# Designing a helical minibinder for an anti-sigma F factor antagonist

How can a small protein cover a surface where greasy, polar and charged groups sit side by side? That is the problem posed by this mostly helical site on the anti-sigma F factor antagonist from Proteinivoraceae. The target offers nonpolar side chains at F53, I59, L63, I88, L91 and I97, small residues at S56, S57, G60 and G64, and charges at D55, K29, R65 and K67.

Target sequence, possibly one domain of the protein: MFVNLKYVDKFLIVQVKGELDHHTAEEIKNSVMKELEKEIAINLIIDFSGLKFMDSSGIGMILGRYKEVQKLGGKMAITGLNNTVEKIIKLSGIQKIIGVYKTAEEAIANLKEEK

Starting binder, 90 residues: QRERRPGETEEERRERLLRRLIEDFEERFEDYEWIIKRQNPGIDEEARFEAAKKKLRKNVRIFAELEGDEELYEKAFEIVIERMRERLEQ

In silico complex, binder last:
């Protein structure tokens, strides 16, 4: 599992590669929360373009981050889903509460237009 | 995570995984309840519970099939739903 973080404006972008399981979900959670605590950005984009597989821990990681971002008054999106991960996201219902986009650039554009 | 640790029996492995799933599913249920209430502020507690249970059930089915361990996942689900039902009725 590899996690890369960067900032674009007031968006924290988290790029994830490998498989998302219990261990790696905790690593992503800790990395994201450490950066959000710096108060540089309140909006979060998780880029899954390098992700091959996700178990239920991944669902929890996504929902947990959504809850924390909402507490900050920020907005959240996920991007870069392959077919397998997209199916998991759809069956879990996450797309009904968290925006899904193809790229981080698209996500940023859409989230800036939301109220 | 799902793999046996050095020196661990298969039964010890399954107990460890069950505990982890129960903790995970409890957190998921609470997350779903929170989101459902946020999206439906007037929802009564029973309807919120049933909606969260439905969402958790879908998650459990997806991953039980993907991981090939339906019995363990279903056991964890049943334990969590029973616990959450007891909390609702208090």
């Amino acid at each position: 599992m590899f996690v890369n973080l960067k900032y674009v404006d007031k968006f924290l972008i988290v790029q994830v590669k490998g498989e998302l399981d219990h261990h790696t979900a905790e690593e992503i959670k800790n990395s994201v929360m450490k950066e959000l605590e710096k108060e540089i950005a309140i909006n979060l984009i998780i880029d899954f373009s390098g992700l091959k597989f996700m178990d239920s821990s991944g669902i929890g990681m996504i929902l947990g981050r959504y809850k924390e971002v909402q507490k900050l008054g920020g907005k959240m999106a996920i991007t870069g889903l392959n077919n397998t991960v997209e199916k998991i996201i759809k069956l879990s219902g996450i797309q009904k509460i968290i925006g899904v986009y193809k790229t981080a650039e698209e996500a940023i554009a859409n989230l800036k237009e939301e109220k | 995570q799902r793999e046996r640790r050095p020196g661990e029996t298969e039964e010890e492995r399954r107990e460890r995984l069950l505990r982890r799933l129960i903790e995970d599913f409890e957190e998921r249920f609470e997350d779903y309840e929170w989101i459902i209430k946020r999206q439906n502020p007037g929802i009564d507690e029973e309807a919120r519970f049933e909606a969260a249970k439905k969402k958790l059930r879908k998650n459990v089915r997806i991953f039980a099939e993907l991981e090939g361990d339906e019995e363990l996942y279903e056991k964890a689900f049943e334990i969590v739903i029973e616990r959450m039902r007891e909390r609702l009725e208090q």

All structures here are predicted, and every verdict on binding is computed from them rather than measured. Each round mutates the template, meaning the best design so far, and is judged against it. Target residues are marked as such, and all others belong to the binder.

## Round 1

What does Q1S, in the loop at the binder's N terminus, do?

Result: Predicted binding is essentially unchanged. Neither glutamine nor serine keeps a steady contact with the target, and the few shifts elsewhere have no net effect. The starting design remains the template.

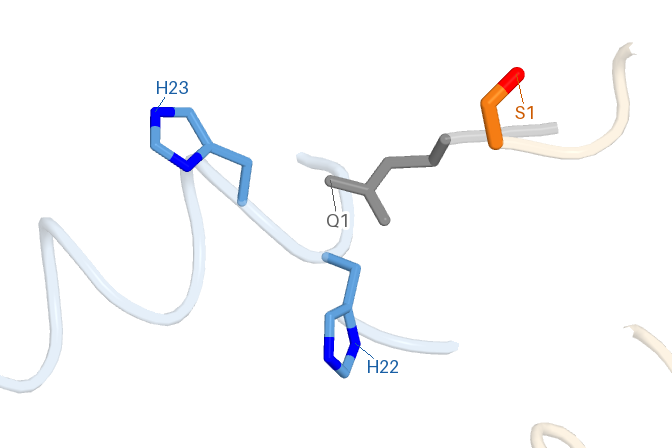
Q1S is shown with target H22 and H23, with the old side chain gray, the new one orange and the target's residues blue. Only one of the repeated predictions is pictured each time, with dashes for its possible hydrogen bonds; the description keeps to bonds found in a majority of the models.

## Round 2

How does the binder fare with I35V and Q39E in helix 1?

Result: The modelled interaction gets weaker. In the template, I35 rests against target L63 and I97, while Q39 grazes target K96 and I97. The variant cannot be placed reliably. Shorter valine may cover that nonpolar patch less well, but the new charge at 39 could also be responsible.

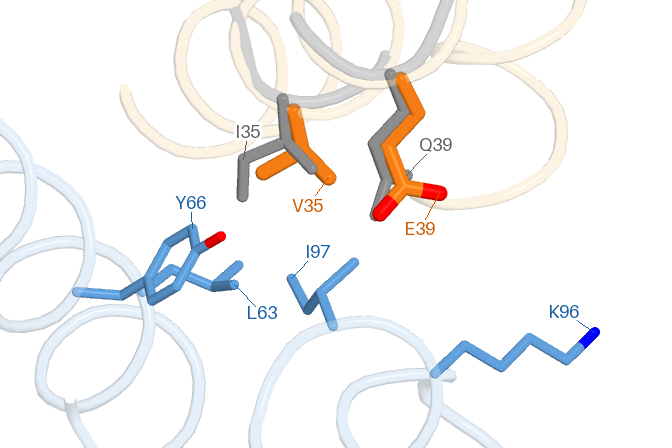
I35V and Q39E are overlaid on the template's pose with target L63, Y66, K96 and I97.

## Round 3

What follows from D24N and R38Q in helix 1, with N59Y in helix 2?

Result: The set is predicted to impair binding. Beforehand, N59 hydrogen bonds to target S92, D24 brushes target S56 and S57, and R38 brushes target Y66 and Q70. No dependable pose emerges afterward. Tyrosine may be too bulky to replace asparagine, though its effect is not isolated.

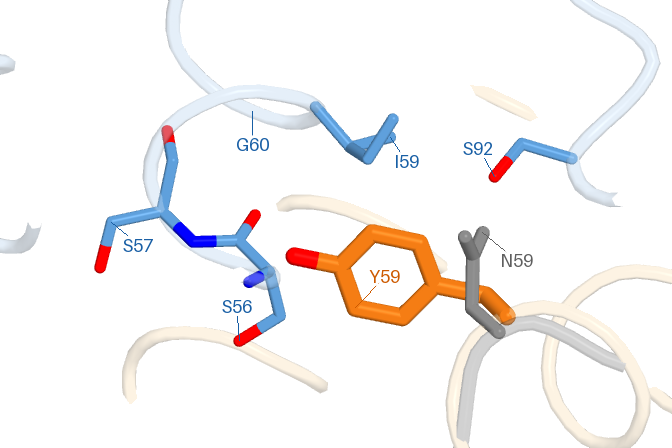
N59Y is overlaid on the template's pose with target S56, S57, I59, G60 and S92.

## Round 4

What happens when I35K in helix 1 accompanies E67V in helix 2?

Result: Predicted binding is much weaker, and the binder's placement becomes uncertain. E67V removes an acid near target D55, while I35K puts a charge where isoleucine meets target L63 and I97. Burying lysine costs it its hydration, a plausible but unproven cause.

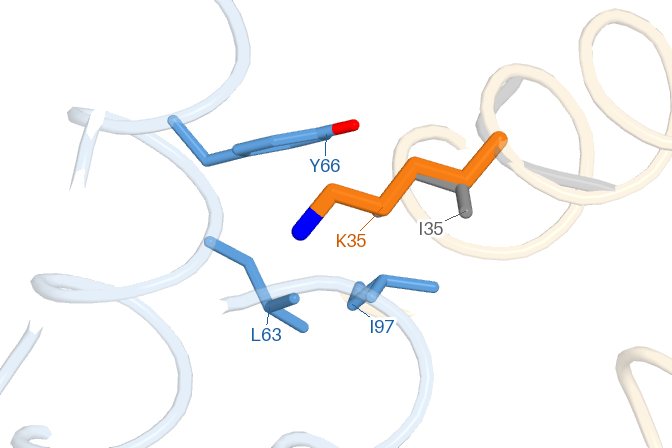
I35K is overlaid on the template's pose with target L63, Y66 and I97.

## Round 5

What is the effect of R20N and Q39R in helix 1?

Result: The modelled interaction gets stronger. N20 lies against target H22, as arginine does before it. R39 turns a glancing contact into a hydrogen bond with target Y66 and packing against target I97. Elsewhere, D24 gains a hydrogen bond to target S57, and E27 a salt bridge to target K29. Longer reach at 39 may help, but the credit cannot be divided. Both mutations enter the template.

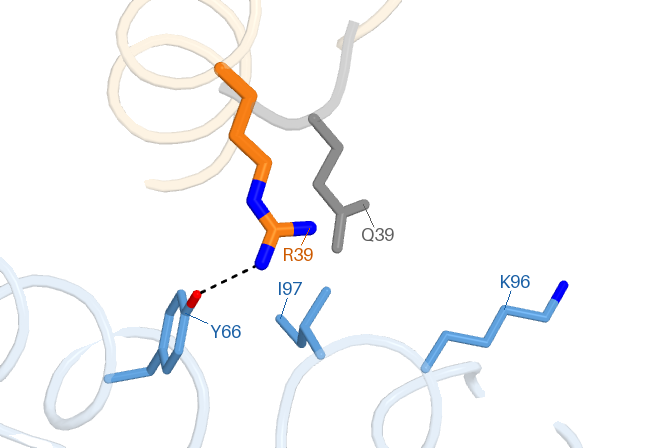
Q39R is shown with target Y66, K96 and I97.

## Round 6

How do E23D and D31S in helix 1 combine with E67F in helix 2?

Result: Together they are predicted to improve binding. D23 hydrogen bonds to target H22, which E23 only skims. S31 stays against target L63 but gives up aspartate's salt bridge to target K67. F67 replaces an acid near target D55 with a ring that lies against target F53 and D55.

Exchanging repulsion for packing is a reasonable explanation, although no single mutation is isolated and other hydrogen bonds rearrange: N20 gains one to target H22, and N59 loses its bond to target S92. All three mutations are carried forward.

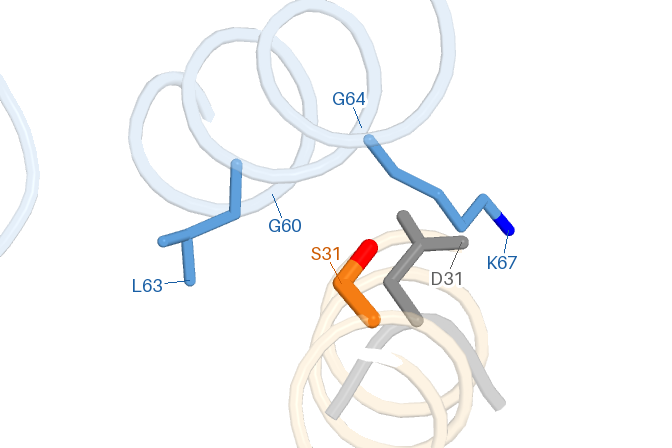
D31S is shown with target G60, L63, G64 and K67.

## Round 7

What comes of R39M in helix 1, with F63W and F67L in helix 2?

Result: The modelled interaction gets much weaker, with no trustworthy pose. In the template, F63 nestles among target S56, I59, I88, L91 and S92, F67 meets target F53 and D55, and R39 makes only marginal contact. Tryptophan may overfill the space at 63, and leucine lacks a flat ring to offer target F53.

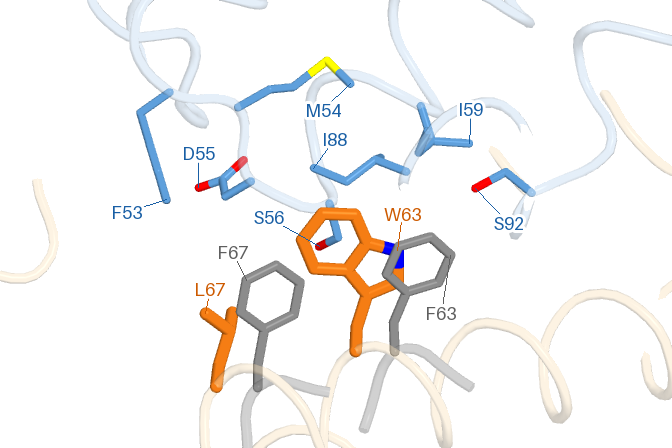
F63W and F67L are shown with target F53, D55, S56, I59, I88 and S92.

## Round 8

How does helix 1 respond to N20L, E27I and S31Y?

Result: Predicted binding is far weaker. The new side chains cannot reproduce N20's hydrogen bond to target H22 or E27's salt bridges to target K29 and R65. Tyrosine also needs much more room than serine beside target L63. Without a reliable pose, crowding and lost polar contacts both remain possible causes.

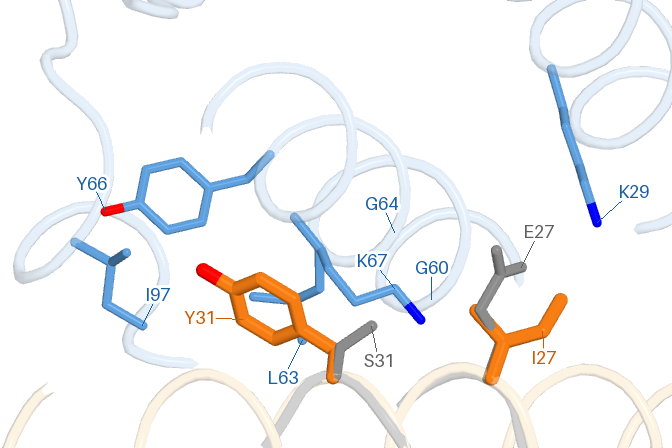
E27I and S31Y are overlaid on the template's pose with target K29, G60, L63, G64 and K67.

## Round 9

What do N20S and R38N, both in helix 1, do?

Result: The modelled interaction stays about the same, so neither is kept. S20 still touches target H22 but loses the hydrogen bond, and position 38 skims target Q70 either way. That bond seems dispensable, or is offset by a new one from S31 to the backbone of target G64.

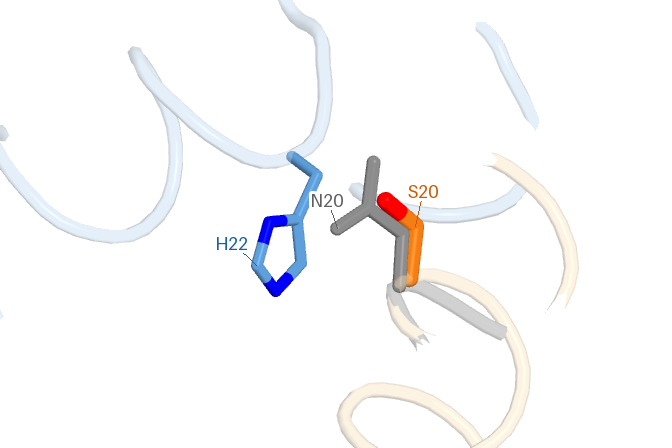
N20S is shown with target H22.

## Round 10

What happens with D24Q, E27Q and W34E along helix 1?

Result: The trio is predicted to impair binding severely. In the template, D24 touches target S57 and hydrogen bonds to the backbone of target G60, E27 pairs with target K29 and R65, and W34 spreads across target K67, Q70 and K71. The variant has no convincing pose. Lengthening residue 24 or losing tryptophan's broad surface could each matter.

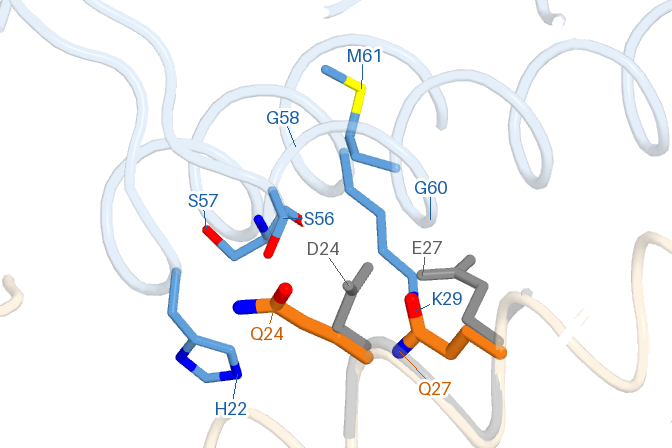
E27Q and D24Q are overlaid on the template's pose with target H22, K29, S56, S57 and G60.

## Round 11

How do D24F and R38K in helix 1 affect the design?

Result: Predicted binding is much weaker, and the complex cannot be modelled with confidence. R38K conserves the charge at a position that hardly reaches target Q70. Suspicion therefore falls on D24F, which brings a large nonpolar ring to where aspartate closely approaches target S57 and G60.

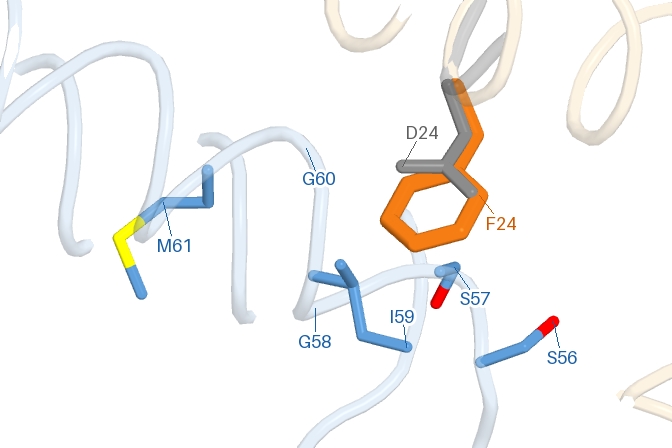
D24F is overlaid on the template's pose with target S56 through M61.

## Round 12

What does S31E in helix 1 do on its own?

Result: The modelled interaction gets far weaker. Serine sits against target L63, and glutamate yields no reliable pose. A salt bridge to target K67 might seem attractive, since the earlier D31 forms one, but space probably matters more here than charge. That reading also fits the tyrosine in round 8.

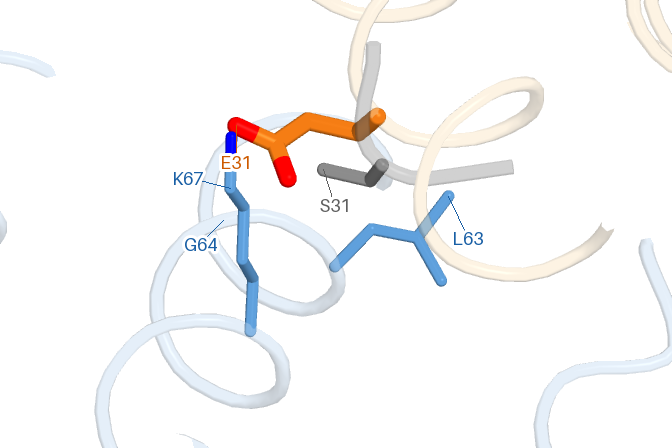
S31E is shown with target L63, G64 and K67.

## Round 13

What is the effect of L21A in helix 1?

Result: It is predicted to impair binding greatly. Leucine only grazes target S56, and alanine has no steady contact, so direct contacts do not explain the size of the loss. Elsewhere, D23 loses its hydrogen bond to target H22 and F63 its contact with target L91. Leucine may support the binder's own helix packing.

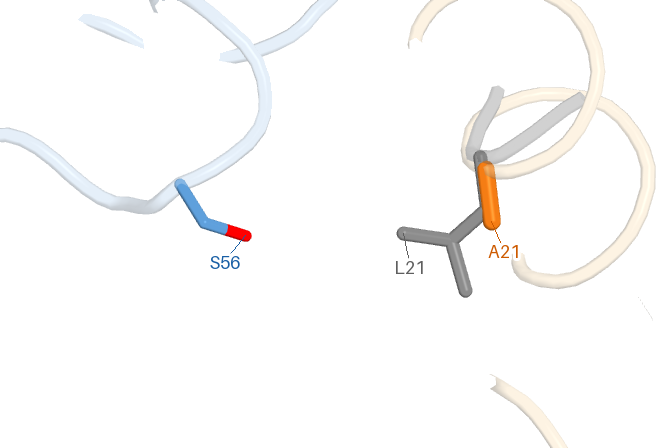
L21A is shown with target S56.

## Round 14

How does Q1K in the N-terminal loop fare?

Result: Predicted binding holds level, and the template is unchanged. Q1 here touches target D21, whereas lysine only brushes target E19 and D21. Opposite charges nearby bring no evident benefit, perhaps because the chain end is mobile and exposed to water.

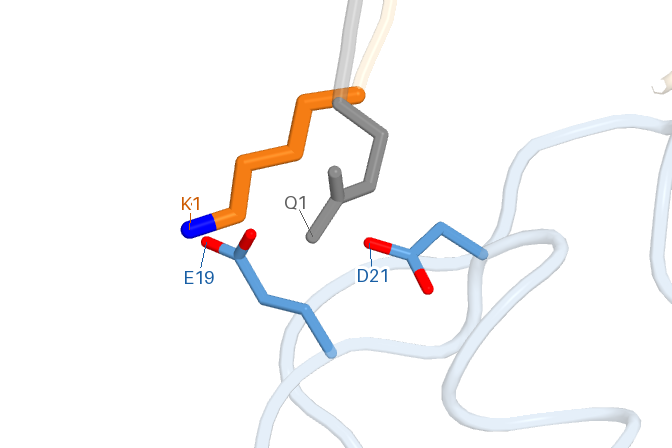
Q1K is shown with target E19 and D21.

## Round 15

What follows from D24E, which lengthens a helix 1 acid by one carbon?

Result: The modelled interaction gets weaker. E24 still touches target S57, but hydrogen bonds to target S56 instead of the backbone of target G60. E27 also loses contact with target G60 and G64. Since charge is conserved, the extra length probably disturbs how the helix sits, consistent with the larger residues tried in rounds 10 and 11.

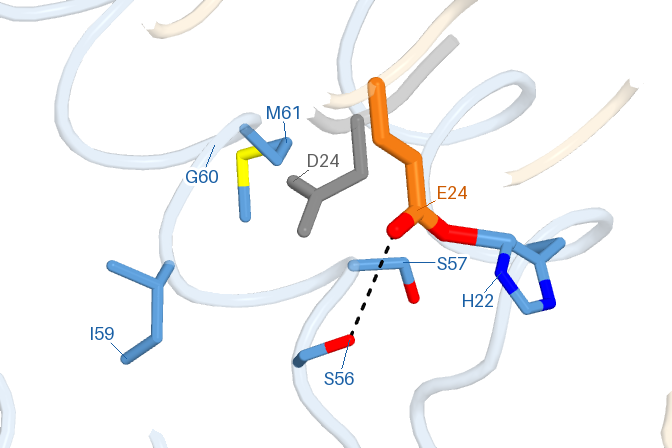
D24E is shown with target H22, S56, S57 and G60.

## Round 16

What does R28Q in helix 1 do?

Result: Predicted binding is much stronger, and Q28 joins the template. Both side chains hydrogen bond to the backbone of target S56 and lie against target I59, so their contacts alone do not explain the gain. Glutamine may do the same job with less bulk and no charge to bury.

The neighbours adjust as well. D24 takes over from D23 in hydrogen bonding to target H22, releases the backbone of target G60 and comes near the like charge of target D55.

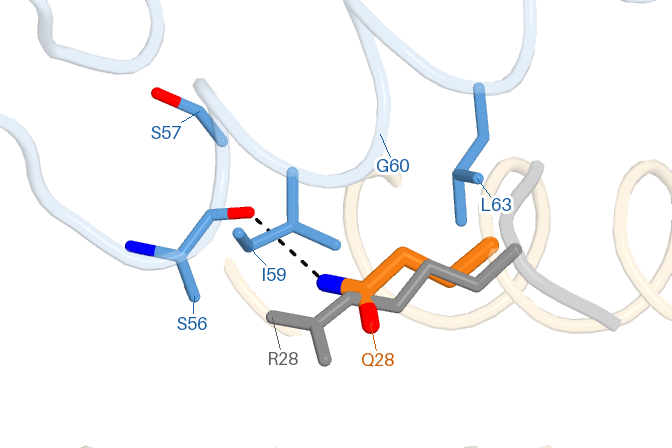
R28Q is shown with target S56, S57, I59, G60 and L63.

## Round 17

What comes of E27S and R39M in helix 1, with K58R in helix 2?

Result: The modelled interaction is about as strong as before, and the template stands. S27 gives up the salt bridges to target K29 and R65, and R58 lacks lysine's hydrogen bond to the backbone of target L91. M39 preserves the contact with target I97. Those polar links apparently add little, unless the mutations offset one another.

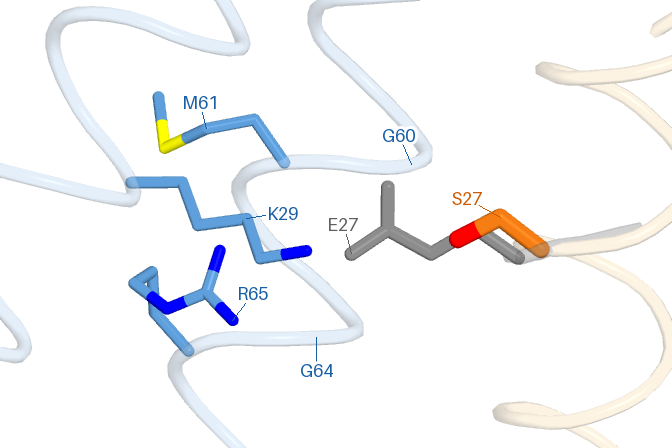
E27S is shown with target K29, G60, M61, G64 and R65.

## Round 18

How does the design fare with R39I in helix 1, plus F63S and F67I in helix 2?

Result: Predicted binding is weaker. I39 no longer reaches target I97. Where F63 meets target D55, S56, I59 and I88, serine retains only target S56. I67 keeps target F53 but loses target D55. Reduced nonpolar coverage is the likely cost, even though N59 gains contacts with target I59 and S92.

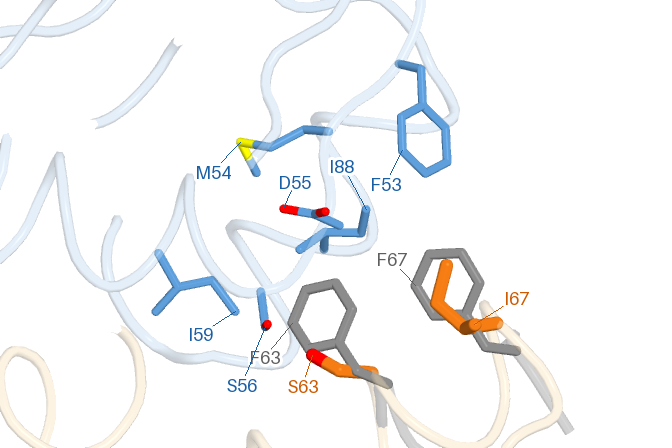
F63S and F67I are shown with target F53, D55, S56, I59 and I88.

## Round 19

What happens with Q1E in the terminal loop, E27L in helix 1 and F63I in helix 2?

Result: The modelled interaction gets much weaker. E1 hydrogen bonds to the backbone of target H23 but sits near the like charge of target D21. L27 keeps contact with target G60 and loses the salt bridges. I63 holds target S56 and I59 but not target D55 or I88. Because round 17 tolerates losing those bridges, the missing ring is a reasonable suspect, though the other mutations may contribute.

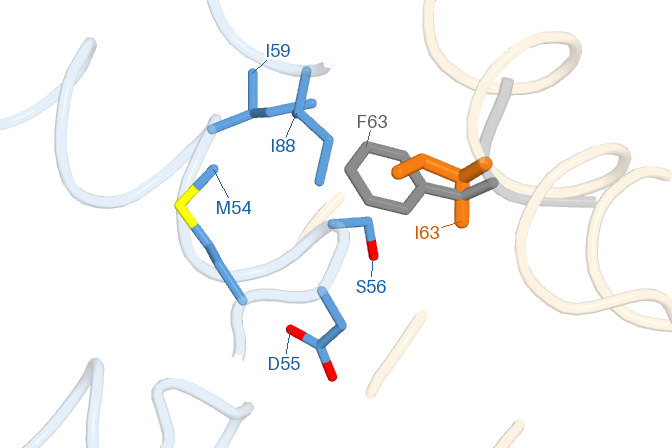
F63I is shown with target M54, D55, S56, I59 and I88.

## What this target wants from a binder

The best design is the template from round 16, carrying R20N, E23D, R28Q, D31S, Q39R and E67F. Its predicted binding is much stronger than that of the start, and its interface is modelled with confidence.

Final sequence: QRERRPGETEEERRERLLRNLIDDFEEQFESYEWIIKRRNPGIDEEARFEAAKKKLRKNVRIFAELFGDEELYEKAFEIVIERMRERLEQ

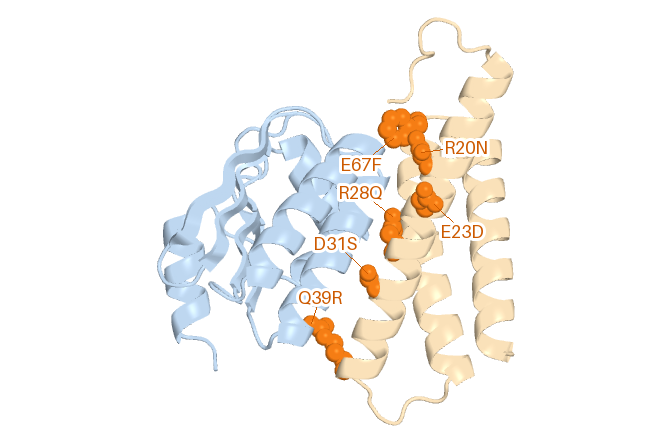
The whole final complex is shown with the target pale blue, the binder pale orange and side chains that differ from the start as orange spheres.

Where helix 1 crosses target S56 to G64, the predictions favor modestly sized polar side chains: aspartate at 24, neutral glutamine at 28 and serine at 31. Single mutations support each choice, as well as keeping leucine at 21 despite its slight contact.

Around that stretch, they favor broad packing surfaces: F63 against target I59 and I88, F67 against target F53, W34 across target K67 to K71, and I35 against target Y66. A long side chain at 39, arginine or methionine, reaches target I97. This evidence comes from combined mutations and is less certain. Positions 1, 20, 38 and 58 tolerate some substitutions, and the salt bridges from 27 appear optional.

The predictions argue against enlarging 24 or 31, restoring arginine at 28 and trimming 21 to alanine. More tentatively, they disfavor a charge at 35, an acid facing target D55, and replacing the aromatic rings at 34, 63 and 67.